Interviewer: The target is a GNAT family N-acetyltransferase from Actinomycetes.

Target sequence: MSAPTVTRLVEADWRAFAALRLRALDDTLGTEDRQYREELAFTASQWRRRLRAHTQFALLDGEDLVGLIGAQRQTVETVYLYSLWLEPQVRGRGLGHDLVSAAVDWACTQGARVVTLRVESGNAAARGIYRRLGFDVVAGEPATDDAAHESAPREITMSRSLG

Starting binder: GRIPAEVWYKDLNGEWPLVSAFVDRDDPETYIEAILKSPDVDMTEEEVRETVADPENVRVIPRLSAGGLAV

Structure prediction before any mutation:
Amino acid sequence: MSAPTVTRLVEADWRAFAALRLRALDDTLGTEDRQYREELAFTASQWRRRLRAHTQFALLDGEDLVGLIGAQRQTVETVYLYSLWLEPQVRGRGLGHDLVSAAVDWACTQGARVVTLRVESGNAAARGIYRRLGFDVVAGEPATDDAAHESAPREITMSRSLG
Amino acid sequence: GRIPAEVWYKDLNGEWPLVSAFVDRDDPETYIEAILKSPDVDMTEEEVRETVADPENVRVIPRLSAGGLAV
């Protein structure tokens, strides 16, 4: 059996992308979640438009897509990564690293100087992937007297400079 | 506060263009700002405000963080 590979999705892949994205939202948020329900209602035209506006990479295992990551240029110099997800059965095998690496390589080809992302502070697996790929936590959330209360973000920003 | 999101809005042709921006889901002024800054917008500020005033004409979809989904 061939190892899973990373592929960049194109607009013609919208049907497979939609299924994969909805599977990721279901797995993470459940079918009653507002975001799942809103995206479930997307038309073919809306799915195609998302693929034109954002770059998506998927993990291909045989004929099945089993993981994804999104990338979007935010500024001339910055690419933002989002929605890293793998099917449960392919987790813990280094395949998340392969997806992130493909998105970073793409950002380099686009002339970006920084790749940035947000990650939940409690998601040690994802943070470990990013750390091994050269991302560092961005210091910059101001300390406040009420930081011990619910105003503190659960997400942190990580970034990587591209030389 | 503002989050990275997709703002989908119903234009005058009944189509649903997409703007990717940082917006506050609780502050429609941030949607209006994002739509007006889009190079593809073909609507006046008054038309955009009228559009956004009806929540059926706007969908704001957060981009989930890179570690917000399971790995």

Designer: All structures and outcomes here are a model's predictions, unverified by measurement.

Interviewer: Do P62Y and R63Y together weaken or strengthen binding?

Designer: Neither; predicted binding is steady, so we keep the starting design. Position 62 still hydrogen-bonds to target Gln35 through its backbone. In the adjoining loop, Arg63 hydrogen-bonds to target Gln72 and packs against Tyr80 and Tyr82. Tyr63 keeps only Tyr82, but packs against and hydrogen-bonds to target His54. The gains and losses may cancel.

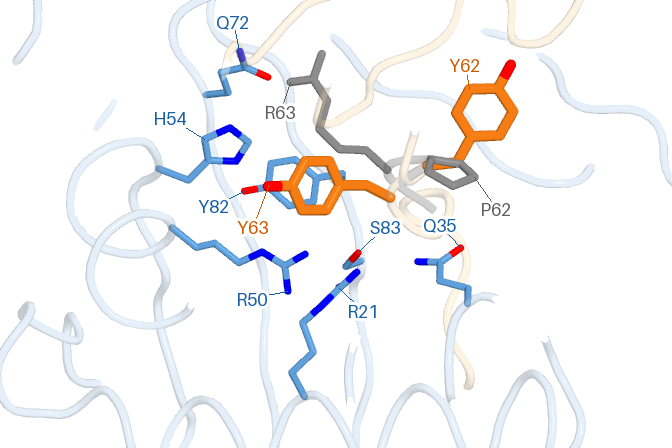
R63Y and P62Y near target Gln35, His54, Gln72 and Tyr82, with old side chains gray, new ones orange and target residues blue. These views use one predicted model apiece and draw its polar contacts as dashes; the description keeps to bonds found in a majority of the models.

Interviewer: Before I order W8Y, does it hurt binding?

Designer: Yes, predicted binding suffers badly. Trp8, on the binder's first strand, lies against target Phe42, Gln46 and Arg49. With tyrosine, the model cannot place the binder reliably. The smaller ring probably covers that surface less well.

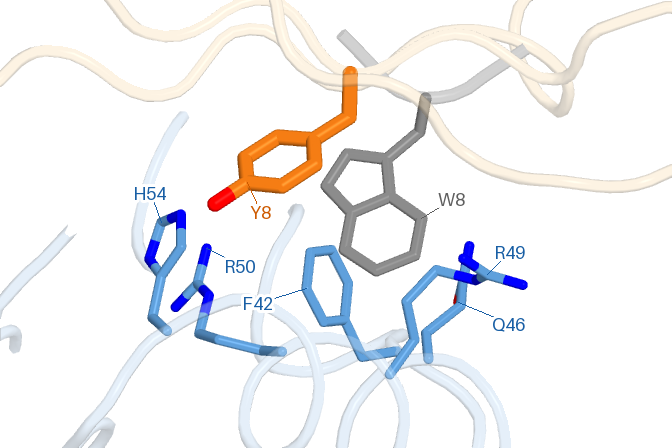
W8Y beside target Phe42, Gln46 and Arg49.

Interviewer: Is the version with E6Y and S65T a better binder than the running best?

Designer: No, it is predicted to be far poorer. Glu6, also on the first strand, forms a salt bridge with target Arg50 and rests against His54. Loop residue Ser65 pairs backbones with target Ser83, touches Arg118 and hydrogen-bonds to Glu155. No dependable complex emerges, and either the lost charge or threonine's extra methyl could be responsible.

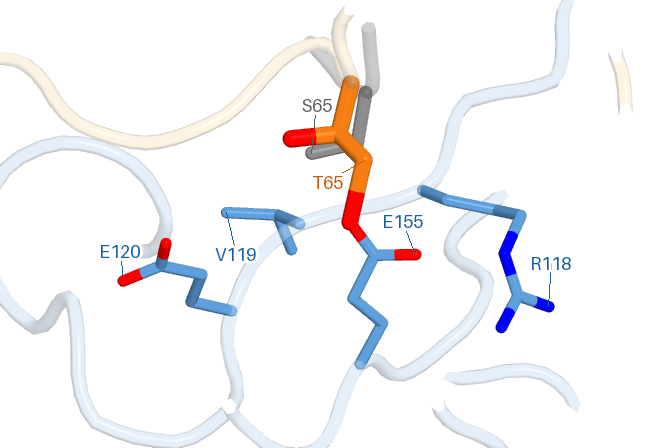
S65T near target Arg118 and Glu155.

Interviewer: How would you characterise the impact of E6S with S65R on the bound state?

Designer: The modelled bound state is greatly destabilised, with no trustworthy arrangement. Serine cannot replace Glu6's salt bridge, and Arg65 brings bulk and positive charge near target Arg118. Again, I can't separate the two.

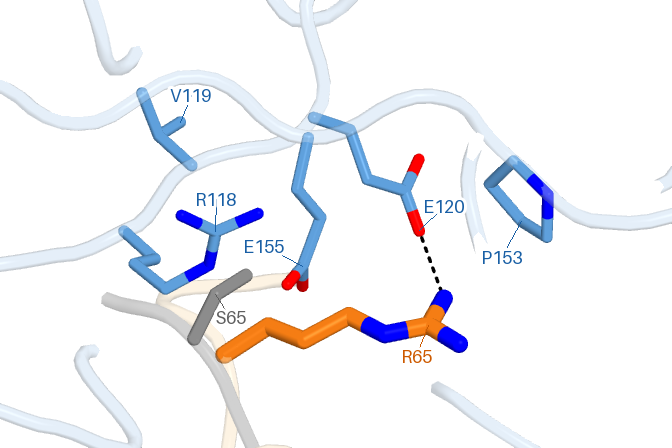
S65R near target Arg118 and Glu155.

Interviewer: Does E6K alone weaken or strengthen binding?

Designer: It sharply weakens predicted binding, leaving the binder's placement uncertain. Lysine puts a positive charge where glutamate pairs with target Arg50. All three designs that remove Glu6 fare badly, which suggests that the salt bridge matters.

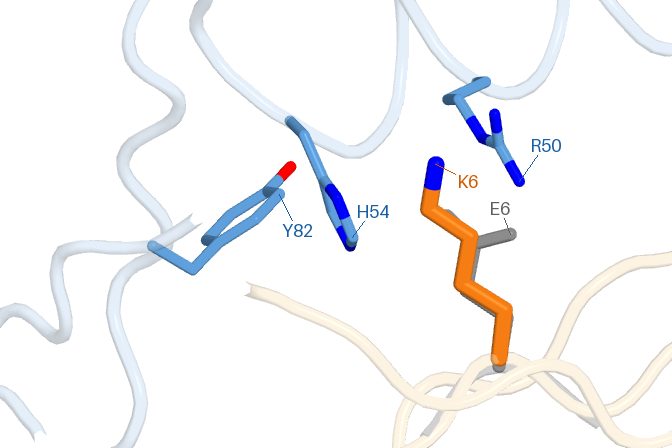
E6K, laid onto the earlier design's pose, near target Arg50 and His54.

Interviewer: Would L18P hurt binding?

Designer: No, it is predicted to be essentially neutral, and we don't keep it. Leu18, on the second strand, touches target Arg49 and Ala53, while proline touches Arg49 and His54. Proline often disrupts strands, but here a compact nonpolar side chain seems sufficient.

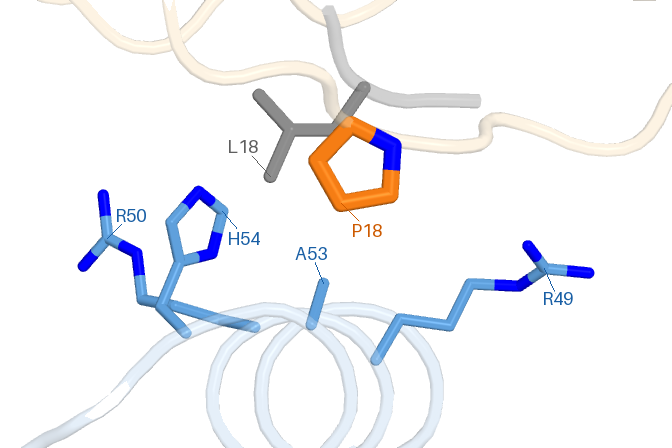
L18P beside target Arg49, Ala53 and His54.

Interviewer: Does combining P4A and L18K give a better binder?

Designer: No, a much poorer one in the model, with no convincing complex. Pro4, on the first strand, sits against target Tyr80, and alanine offers that ring less surface. Lys18 brings positive charge near target Arg49. Either could contribute.

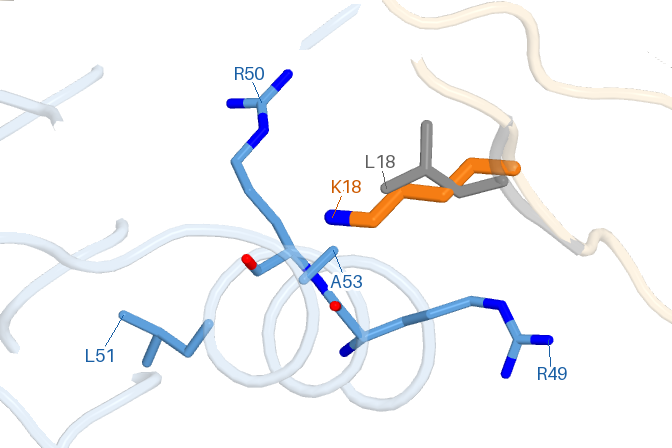
L18K, laid onto the earlier design's pose, near target Arg49, Arg50 and Ala53.

Interviewer: What does P17M do to the bound state?

Designer: It stabilises the predicted bound state, giving a new running best. Pro17, on the second strand, only grazes target Arg49, whereas methionine packs against it. Arginine has a hydrocarbon stem beneath its charged tip, which probably suits a long, flexible, nonpolar neighbour.

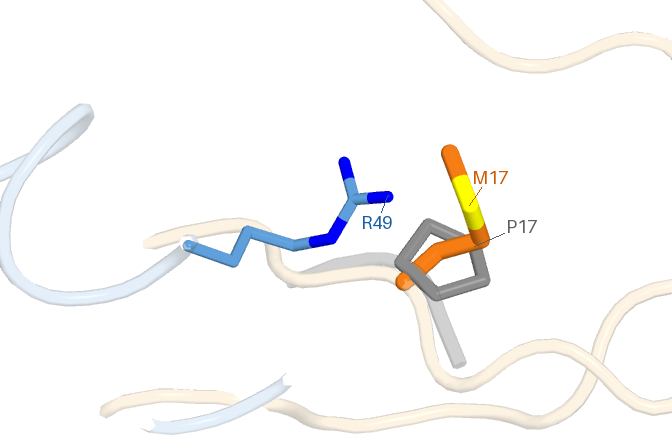
P17M beside target Arg49.

Interviewer: With Met17 in place, does L18Y weaken or strengthen binding?

Designer: It weakens predicted binding. Leu18 now touches just target Arg49, and tyrosine adds Ala53 and His54, so the contacts don't explain the loss. Given that proline is tolerated, the ring may simply be too bulky.

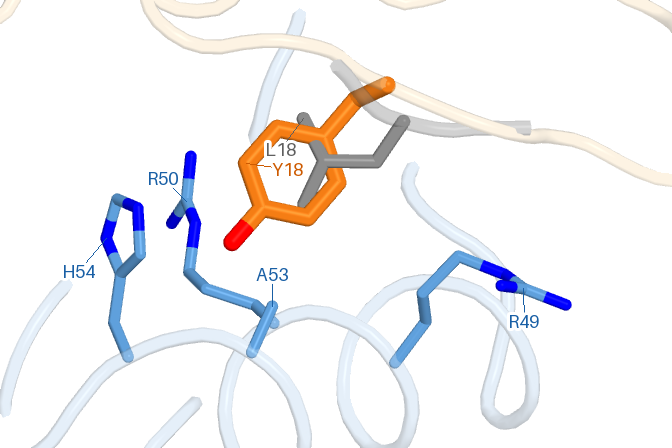
L18Y beside target Arg49, Ala53 and His54.

Interviewer: Before I order W8Y with V71I, does that pair hurt?

Designer: Yes, predicted binding suffers severely, and the model settles on no reliable pose. Besides shrinking Trp8, this enlarges Val71, at the tip of the binder's tail, which nestles among target Leu84, Ala125, Ala126 and Ile129. Crowding there is possible but unproven.

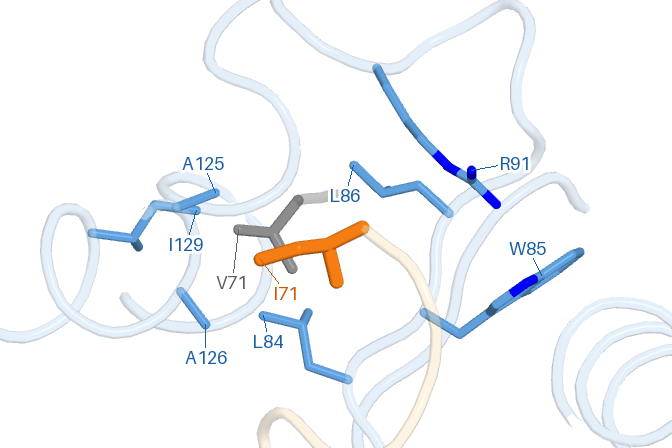
V71I among target Leu84, Ala125, Ala126 and Ile129.

Interviewer: Is W8Y alone, made on the Met17 design, better than the running best?

Designer: No, it is predicted to be poorer, though this time the binder holds a pose. Tyr8 keeps target Phe42 and Gln46 and gains a hydrogen bond to Arg50, but loses Arg49. Tryptophan's broader ring appears to be worth more than that bond.

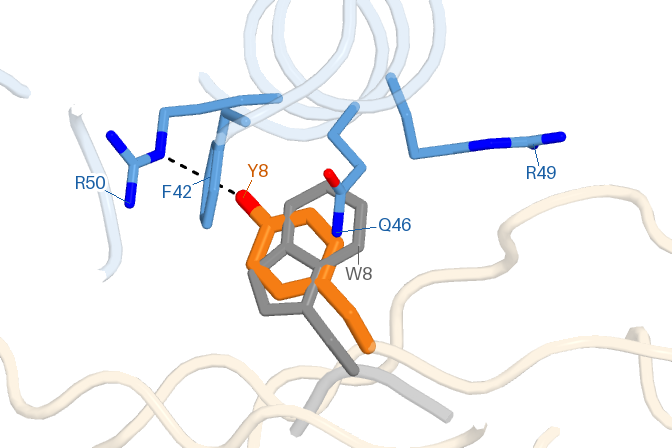
W8Y beside target Phe42, Gln46, Arg49 and Arg50.

Interviewer: How do F22E and Y31W affect the bound state?

Designer: They stabilise it in the model, and both carry forward. Phe22, on the second strand, leans on target Gln74, which glutamate hardly reaches. Position 31, in the binder's first helix, makes no lasting target contact with either side chain. The contacts don't account for the gain, and I can't credit either change individually.

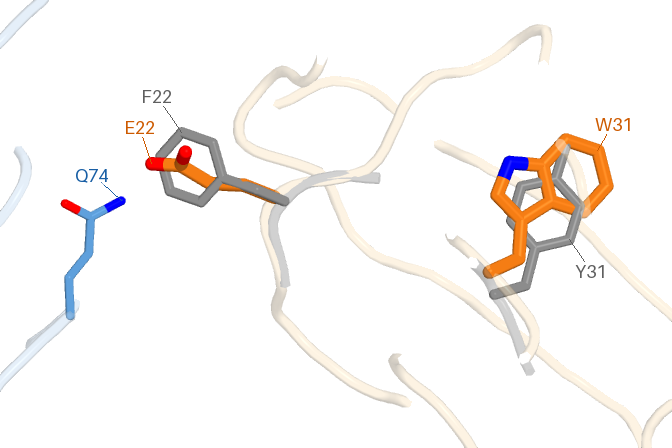
F22E and Y31W, with target Gln74.

Interviewer: Do L18K and A70R weaken or strengthen binding?

Designer: They weaken predicted binding greatly, leaving no credible complex. Leu18 lies against target Arg49, and Ala70, in the tail, just brushes target Leu86 and Arg91. Both changes put positive charge near an arginine, so repulsion is plausible, though neither is tested alone.

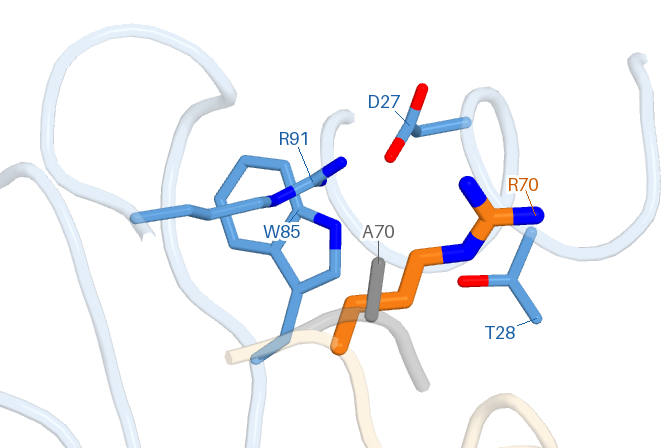
A70R near target Trp85 and Arg91.

Interviewer: Is I61F going to hurt binding?

Designer: Yes, predicted binding suffers. Ile61, on the third strand, packs against Gln35, Glu38 and Glu39 of a target helix. Phenylalanine trades Glu39 for Phe42. Meanwhile, binder Arg59 swaps packing for a salt bridge with target Glu38, and binder Glu6 ends up near the like-charged target Glu39. The larger ring may shift the fit unfavourably.

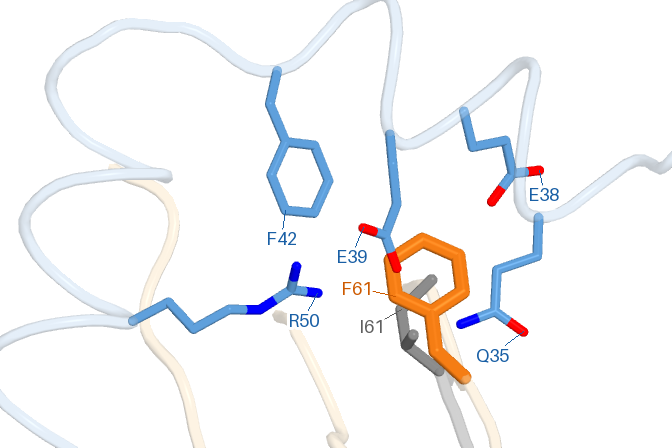
I61F beside target Gln35, Glu38, Glu39 and Phe42.

Interviewer: Does G68S make a better binder than the running best?

Designer: No, they are predicted to be on par, so glycine stays. Gly68, in the tail, has no consistent target contact, while serine hydrogen-bonds to target Glu155. That bond may barely repay the cost of taking both partners from water.

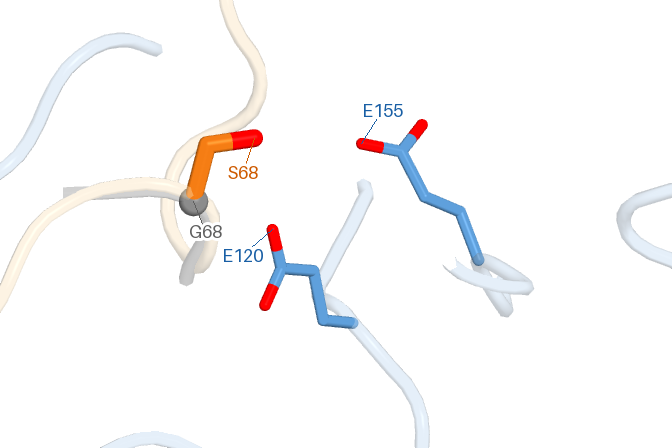
G68S near target Glu120 and Glu155.

Interviewer: How would you characterise the impact of R63L?

Designer: The predicted bound state is stabilised, and we keep the change. Arg63 by now hydrogen-bonds to target His54 and Gln72 and touches His54 and Tyr82. Leucine gives up those bonds but packs against His54, Tyr80 and Tyr82, while binder Ser20 settles against target Gln72. This aromatic patch seems to prefer a moderately sized nonpolar group. The earlier Tyr63, paired with P62Y, misses Tyr80 and brings no gain.

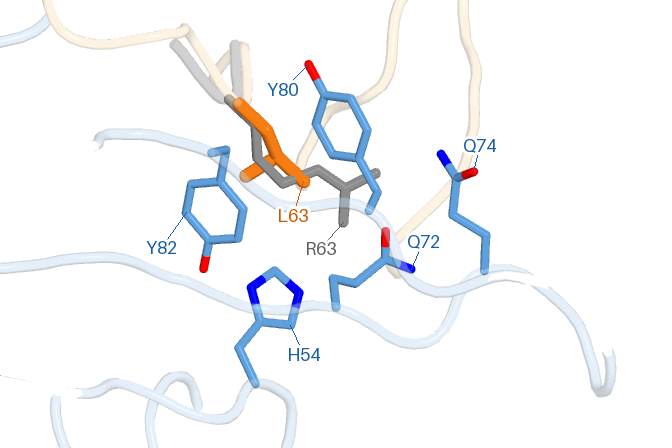
R63L among target His54, Gln72, Tyr80 and Tyr82.

Interviewer: Which design is best overall?

Designer: This one, carrying P17M, F22E, Y31W and R63L. It is predicted to bind far better than the start, with a confidently modelled interface.

Final binder: GRIPAEVWYKDLNGEWMLVSAEVDRDDPETWIEAILKSPDVDMTEEEVRETVADPENVRVIPLLSAGGLAV

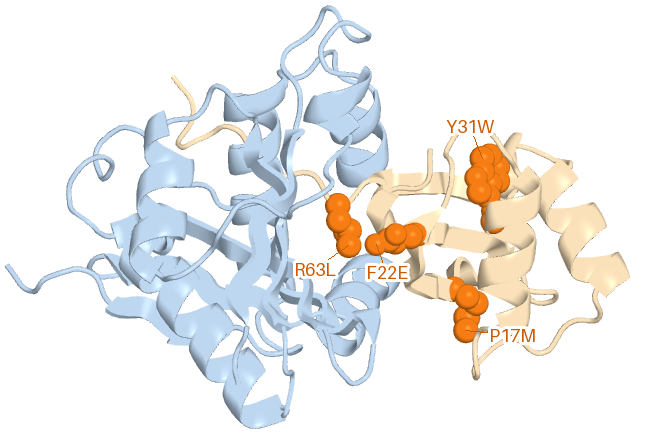
The whole final complex, with the target pale blue, the binder pale orange and side chains that differ from the start as orange spheres.

Interviewer: What does this target want from a binder?

Designer: Along the target's helix bearing Gln46, Arg49 and Arg50, the predictions favor glutamate at binder position 6 for the salt bridge, tryptophan at 8 reaching across to Phe42, methionine at 17 and a compact nonpolar residue at 18. Against target His54, Tyr80 and Tyr82, they favor leucine at 63, with binder Pro4 also on Tyr80 and binder Ser20 hydrogen-bonding to His54. Isoleucine suits 61, beside binder positions 62 and 64, whose backbones bond to target Gln35 and Ser83. Glu22 and Trp31 are supported only as a pair.

The predictions argue against losing the negative charge at 6, shrinking the ring at 8, or putting aromatic bulk at 18 or 61. They also discourage positive charge near the target's arginines, although only E6K shows that in isolation. An added hydrogen bond, as at 8 or 68, is no guarantee of better predicted binding.